# Shaping a minibinder to a phage head closure protein

The surface covered by this binder combines the target's N-terminal segment, the edges of its strands and several neighboring loops, with exposed hydrophobic side chains lying among polar groups. The target is a phage head closure protein from Paracoccus, and the binder is a helical miniprotein of 63 residues. All structures and outcomes described here are computational predictions, with nothing measured in the laboratory.

Target sequence: MIRSGDLSKLVVFLAPFKETDANGKRIQRYEQRFSDWAHVRPLRGGEAVMQSRLASKGPAIVTIIFSAEGFQITSEWRVDIDGRVYDLKEDPREAQGGAVLEMLVERVG

Starting binder sequence: MSLLERMLEEVEKYFLKQGLSEEDIDRSTGKLREKIKNGEATKEEKKAVIKAYQAYLKALENQ

This is the structural model for those sequences.
Amino acid sequence: MIRSGDLSKLVVFLAPFKETDANGKRIQRYEQRFSDWAHVRPLRGGEAVMQSRLASKGPAIVTIIFSAEGFQITSEWRVDIDGRVYDLKEDPREAQGGAVLEMLVERVG
Amino acid sequence: MSLLERMLEEVEKYFLKQGLSEEDIDRSTGKLREKIKNGEATKEEKKAVIKAYQAYLKALENQ
């Protein structure tokens, strides 16, 4: 159960947008849409293996309080935590009776 | 007070009971509440309130 005292990391939420690169190809880029205080729980070895072969990718659960901005997050978004960029692996899910949004992330690259 | 305002107010009271501080709740939903009060909330913002209220009602059923 997440309480206010658990929201200790400032996480930057990066929304996707499409643009055309120098070669005329449509590519997806990311821009900061908002930031929020979050709980970040790194997944342990067994949990990481069950979430796929992601142990080396730093998988984690990010939890924020419900907000209008957070409601817009989808699995196409990314997050920046402590200067490292992570992909969302699924759309955020509601937890604690809708009080929080939880999302599984893993490091890009 | 509009229906959406009532829904959001109920949801926010529930958030307090979940151990979230008034300051954190206001940071997360305060702008949304103001937009609803002023008739400026977007369709997506209204959906977010309804979704939160539905999750809250579901949580109450499971108590």

At the start, the binder's Phe15, Thr29, Ala48 and Ala52 gather around target Phe66, while the loop between its first and second helices meets target Arg3 and Ser4. Each trial makes one mutation in the parent, the best design so far, and is judged against that parent.

## The helices and their connecting loop

Trial 1 puts glutamate in place of Tyr56, in the binder's third helix, and the predicted effect is strongly negative. The tyrosine only grazes target Gly97, yet without it no reliable bound arrangement emerges. So light a contact does not explain the result, although the ring may support the binder's own fold in a way that a charged side chain cannot.

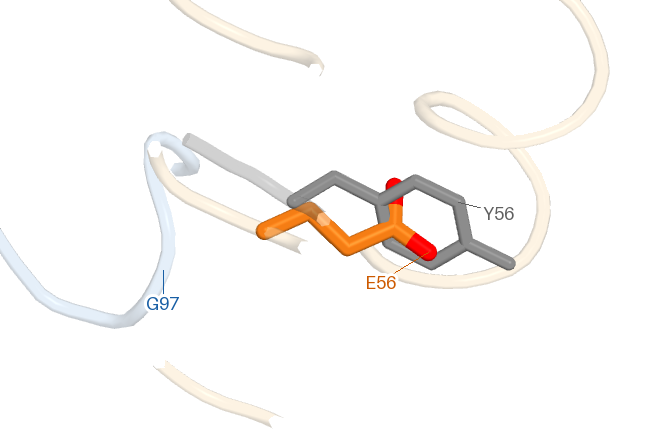
Glutamate in place of Tyr56 near target Gly97, with the old side chain in gray, the new one in orange and target residues in blue. Each close-up shows one of several predicted models, with close polar atoms joined by dashes; the description keeps to bonds found in a majority of the models.

Trial 2 introduces asparagine in place of Ser28, in the second helix. Computed binding goes up. Serine simply rests against target Ile65, whereas asparagine keeps that contact, reaches target Ser67, and forms hydrogen bonds to target Asp36 and the backbone of Ile65. An amide can both donate and accept hydrogen bonds, which probably suits this mixture of carboxylate and backbone groups. Binder Arg27 gives up its salt bridge to Asp36, but the net result is a gain, and the Asn28 design becomes the parent.

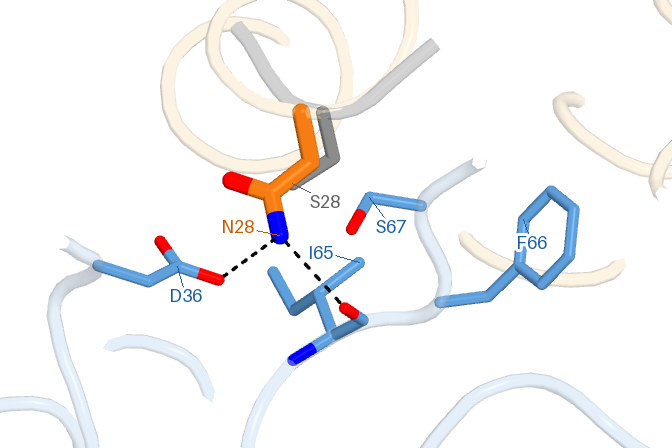
Asparagine in place of Ser28, with target Asp36, Ile65, Phe66 and Ser67.

In trial 3, threonine in place of Leu20 is computed to be highly unfavorable. From the loop after the first helix, leucine leans on target Arg3 and Ile65; the threonine variant has no dependable docking position. A shorter, more polar side chain presumably covers too little of this nonpolar surface, and leucine is retained.

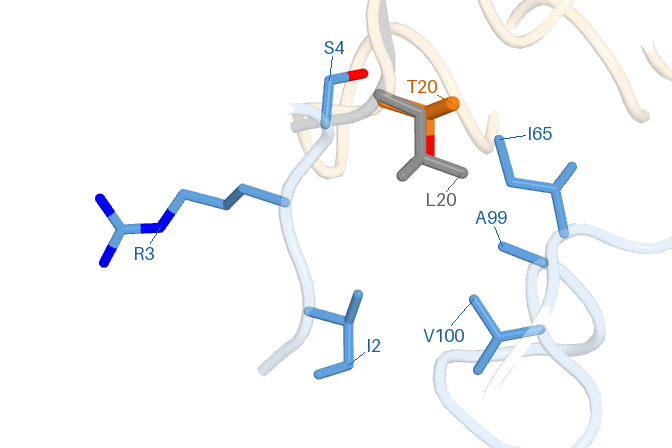
Threonine in place of Leu20, laid onto the parent's pose, with target residues including Ile2, Arg3, Ile65 and Val100.

Trial 4 places proline in the third helix, in place of Val49, and computed binding falls steeply. Valine makes only glancing contact with target Phe66, and the variant cannot be placed on the target with confidence. Proline lacks the backbone NH that a helix needs, so the likely cause is distortion of the segment carrying binder Ala48 and Ala52.

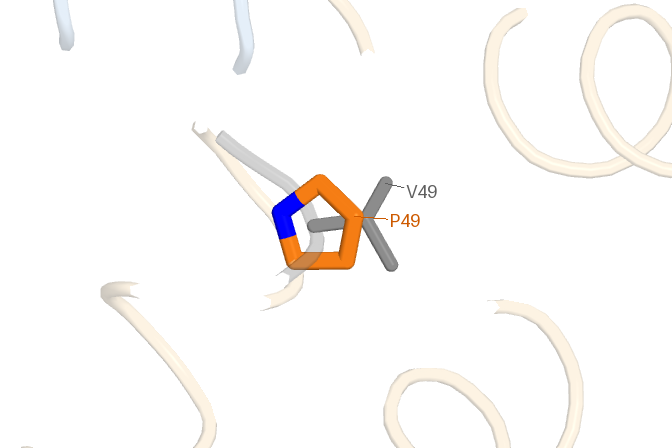
Proline in place of Val49, with no target residue near enough to be drawn.

With aspartate in place of Gln18, at the end of the first helix, trial 5 has a large negative predicted effect. Glutamine lies against target Ala99, while aspartate leaves the binding mode uncertain. One reading is that a short, charged side chain is costly to shield from water beside a methyl group. Aspartate is also a poorer helix former.

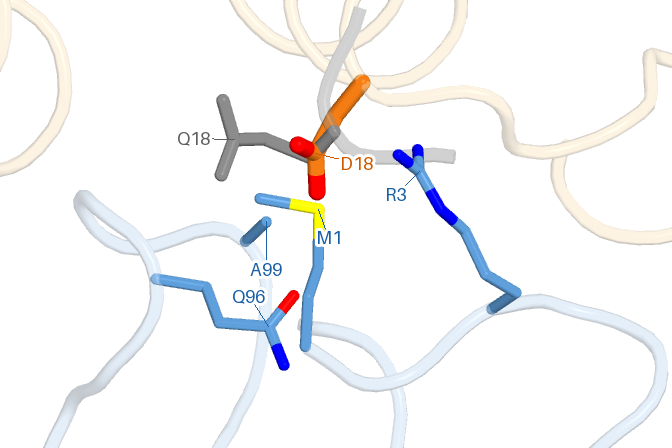
Aspartate in place of Gln18, with target Met1, Arg3, Gln96 and Ala99.

## Around the target's Ile65, Phe66 and Phe71

Trial 6 tests glycine in place of Ala52, in the third helix. The mutation is computed to be very unfavorable. The alanine methyl group sits against the ring of target Phe66, and no convincing complex is found once it is gone. Glycine both removes this contact and makes a helix more flexible, and either change could be responsible.

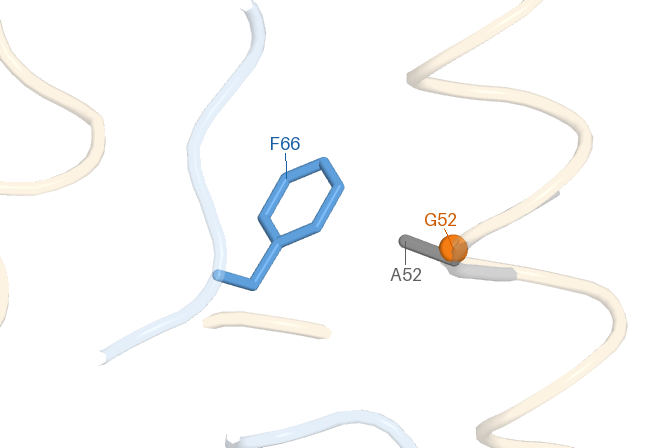
Glycine in place of Ala52, laid onto the parent's pose, beside target Phe66.

For trial 7 the mutation is glutamate in place of Asn28, and computed binding drops sharply. The parent's hydrogen bonds to target Asp36 and the Ile65 backbone give way to an ill-defined complex. Glutamate is longer, cannot ordinarily donate a hydrogen bond, and would bring negative charge close to Asp36. Asparagine stays.

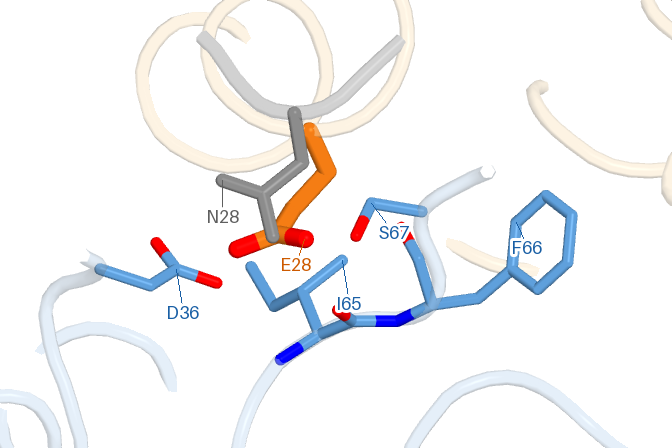
Glutamate in place of Asn28, laid onto the parent's pose, with target Asp36, Ile65, Phe66 and Ser67.

Trial 8 uses arginine in place of Lys51, in the third helix, and the predicted effect is positive. Lysine lies against target Phe71. Arginine does the same but also contacts target Glu94 and forms a salt bridge with it. Its longer reach and broad guanidinium group plausibly let it serve the ring and the carboxylate together. Although binder Lys47 loses contact with Phe71, the mutation is carried forward, giving a parent with Asn28 and Arg51.

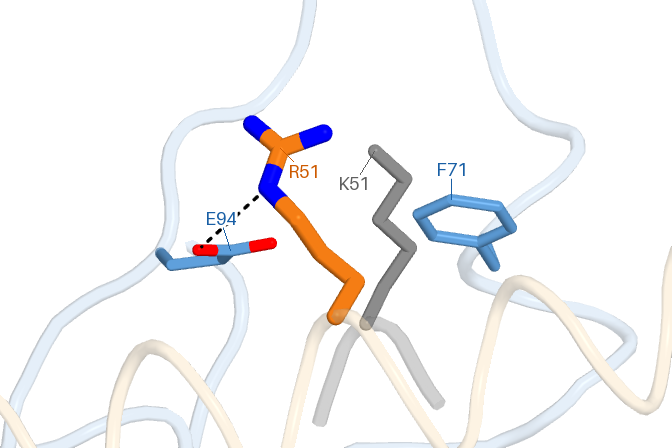
Arginine in place of Lys51, with target Phe71 and Glu94.

Valine in place of Asn28, in trial 9, is computed to be strongly unfavorable. The variant finds no well-defined position on the target. Valine might seem a natural neighbor for target Ile65, but its side chain cannot make either of the asparagine's hydrogen bonds, and its branched shape may crowd the site. Since serine is tolerated here, the missing bonds are probably only part of the explanation.

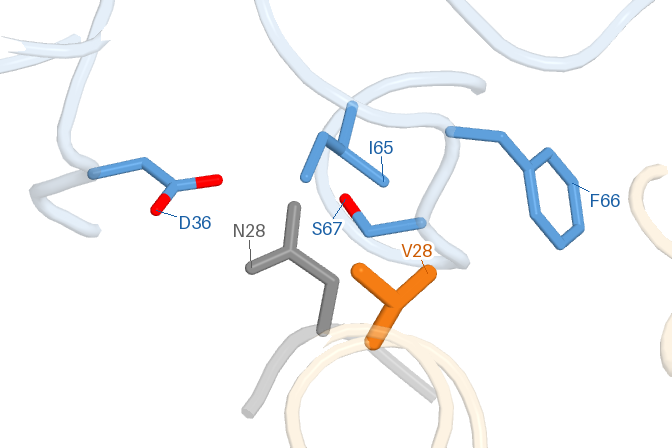
Valine in place of Asn28, with target Asp36, Ile65, Phe66 and Ser67.

Trial 10 brings asparagine in place of Glu44, early in the third helix. Computed binding is essentially unchanged. Glutamate brushes target Phe71 and Gln72, and asparagine settles against Gln72. Elsewhere, binder Lys47 returns to Phe71, while Arg51 loses its close packing with target Glu94 but keeps the salt bridge. Such small rearrangements at the rim appear to matter little, and the parent keeps Glu44.

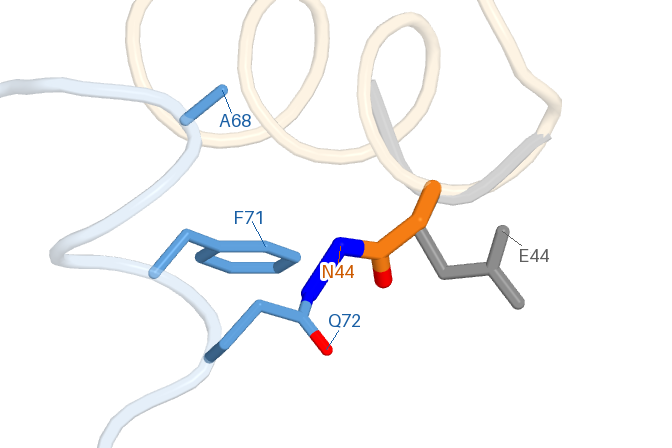
Asparagine in place of Glu44, with target Ala68, Phe71 and Gln72.

In trial 11, with arginine in place of Asn28, the predicted effect is heavily negative. A positive charge might be expected to pair with target Asp36, yet the asparagine's bonds to that residue and the Ile65 backbone are replaced by no trustworthy binding mode. Arginine is probably too long for a space that accommodates serine and asparagine.

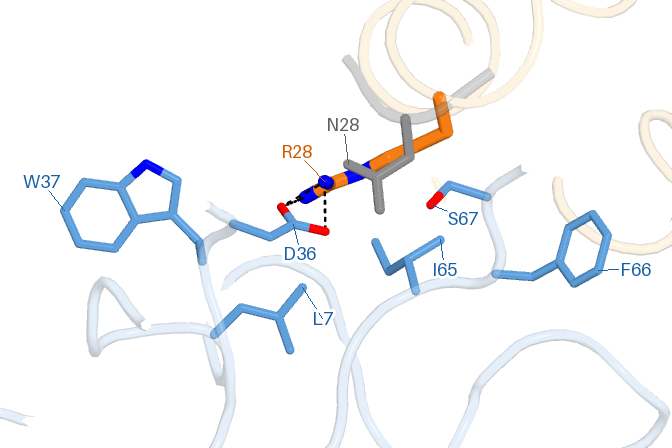
Arginine in place of Asn28, with target Leu7, Asp36, Trp37, Ile65, Phe66 and Ser67.

Trial 12 tries aspartate in place of Asn28, and computed binding goes far down. The complex again becomes uncertain, even though the two side chains have almost the same shape. The difference is chemical: the amide NH2 that can donate a hydrogen bond to target Asp36 becomes an oxygen in a group that would repel it. Taken together, the variants suggest that this position needs a small, uncharged, polar residue.

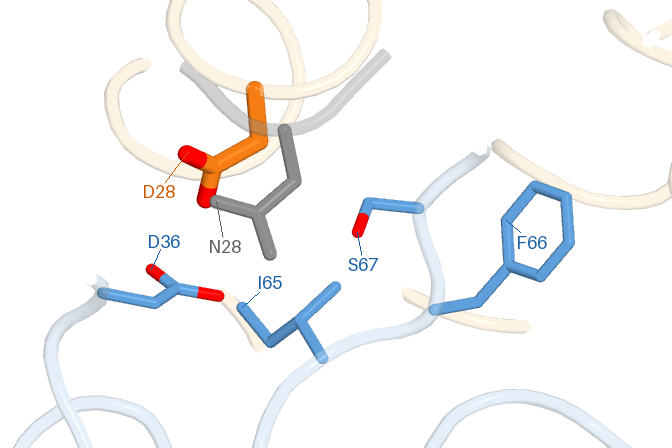
Aspartate in place of Asn28, laid onto the parent's pose, with target Asp36, Ile65, Phe66 and Ser67.

## The target's N-terminal segment and nearby strands

Serine in place of Asp24, near the start of the second helix, is the mutation in trial 13. It is computed to be markedly unfavorable. Aspartate makes a hydrogen bond to target Ser4, and the serine variant has no secure placement. A hydroxyl can also form hydrogen bonds, but this one may be too short and too weak an acceptor to stand in for the carboxylate.

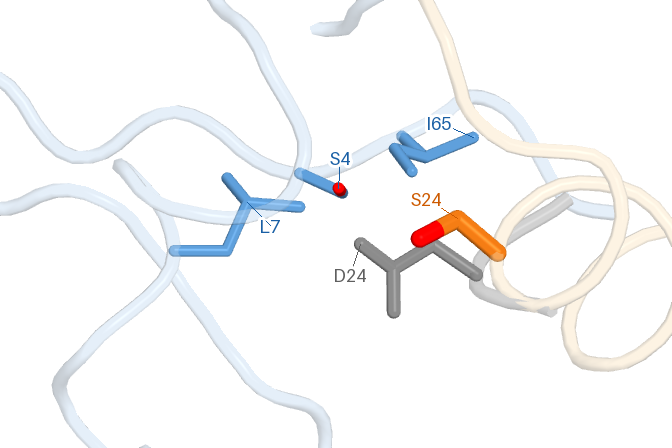
Serine in place of Asp24, with target Ser4, Leu7 and Ile65.

Trial 14 sets glycine in place of Ser21, in the binder's loop, and computed binding goes down. Serine holds target Ser4 through both its backbone and its side chain, whereas glycine keeps only the backbone hydrogen bond. Binder Arg51 also loses its packing against target Glu94, but that happened without penalty in trial 10. The missing hydroxyl, perhaps together with a looser loop, is the likelier cause, and Ser21 remains.

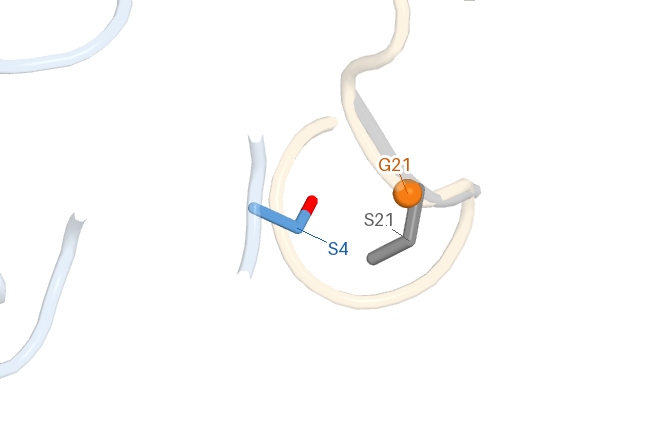
Glycine in place of Ser21, beside target Ser4.

In trial 15, phenylalanine in place of Leu20 is computed to be favorable. The ring preserves the leucine's contacts with target Arg3 and Ile65 and extends to target Ile2, Leu7, Ala99 and Val100. It appears to fill a hydrophobic hollow that leucine occupies only partly, which is consistent with the poor showing of the smaller threonine. Binder Arg51 packs less closely on target Glu94, though their salt bridge persists. Phe20 joins Asn28 and Arg51 in the parent.

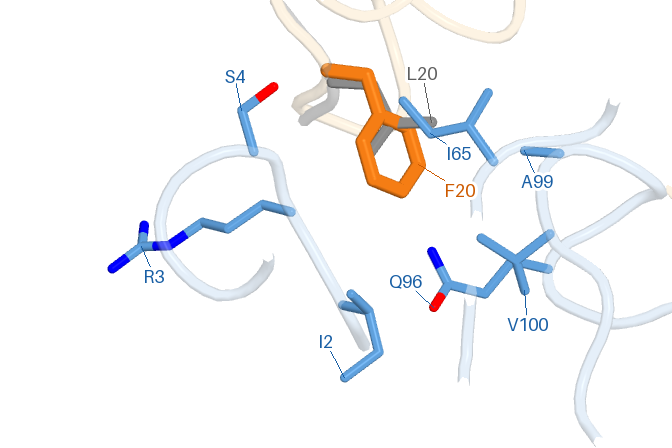
Phenylalanine in place of Leu20, with target residues including Ile2, Arg3, Ile65, Ala99 and Val100.

Trial 16 puts glutamate in place of Arg27, in the second helix, and the predicted effect is severely negative. In this parent the arginine lies against target Trp37, while glutamate makes no lasting contact with the target. The neighboring binder Asn28 also loses its hydrogen bonds to target Asp36 and the Ile65 backbone. Reversing the charge near Asp36 probably unsettles this whole stretch of the interface, so the mutation is not kept.

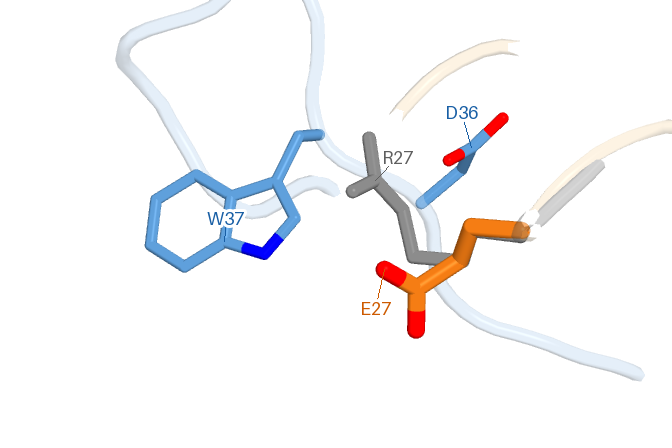
Glutamate in place of Arg27, with target Asp36 and Trp37.

## The interface as a whole

The best design has phenylalanine in place of Leu20, asparagine in place of Ser28 and arginine in place of Lys51. Its computed binding is far better than that of the starting design, and its interface is predicted with confidence.

Final binder sequence: MSLLERMLEEVEKYFLKQGFSEEDIDRNTGKLREKIKNGEATKEEKKAVIRAYQAYLKALENQ

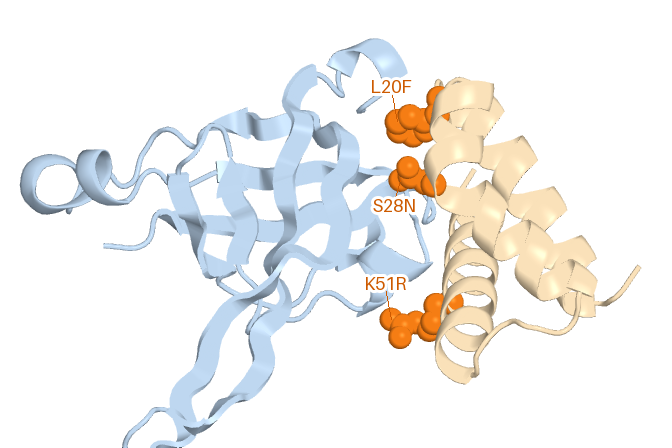
The whole final complex, with the target in pale blue, the binder in pale orange and the side chains that differ from the start as orange spheres.

The predictions favor a binder with two hydrophobic anchors. Its Phe15, Thr29, Leu32, Ala48 and Ala52 enclose target Phe66, and a large aromatic side chain at position 20 fills the hollow around target Ile2, Leu7, Ile65 and Val100. Binder Tyr14 and Tyr56 border target Gly97, the latter through a backbone hydrogen bond.

Around these anchors, the predictions favor closely matched polar groups. The binder's Gly19 backbone, Ser21 and Asp24 hold target Ser4. A neutral amide at position 28 links target Asp36 to the Ile65 backbone, while arginine suits both position 27, against target Trp37, and position 51, between target Phe71 and Glu94. Position 44 accepts either glutamate or asparagine.

The changes computed to weaken binding, and so best avoided, are acidic residues at binder positions 18, 27, 28 and 56, valine or arginine at 28, smaller side chains at 20, 21, 24 and 52, and proline at 49 in the helix that faces target Phe66.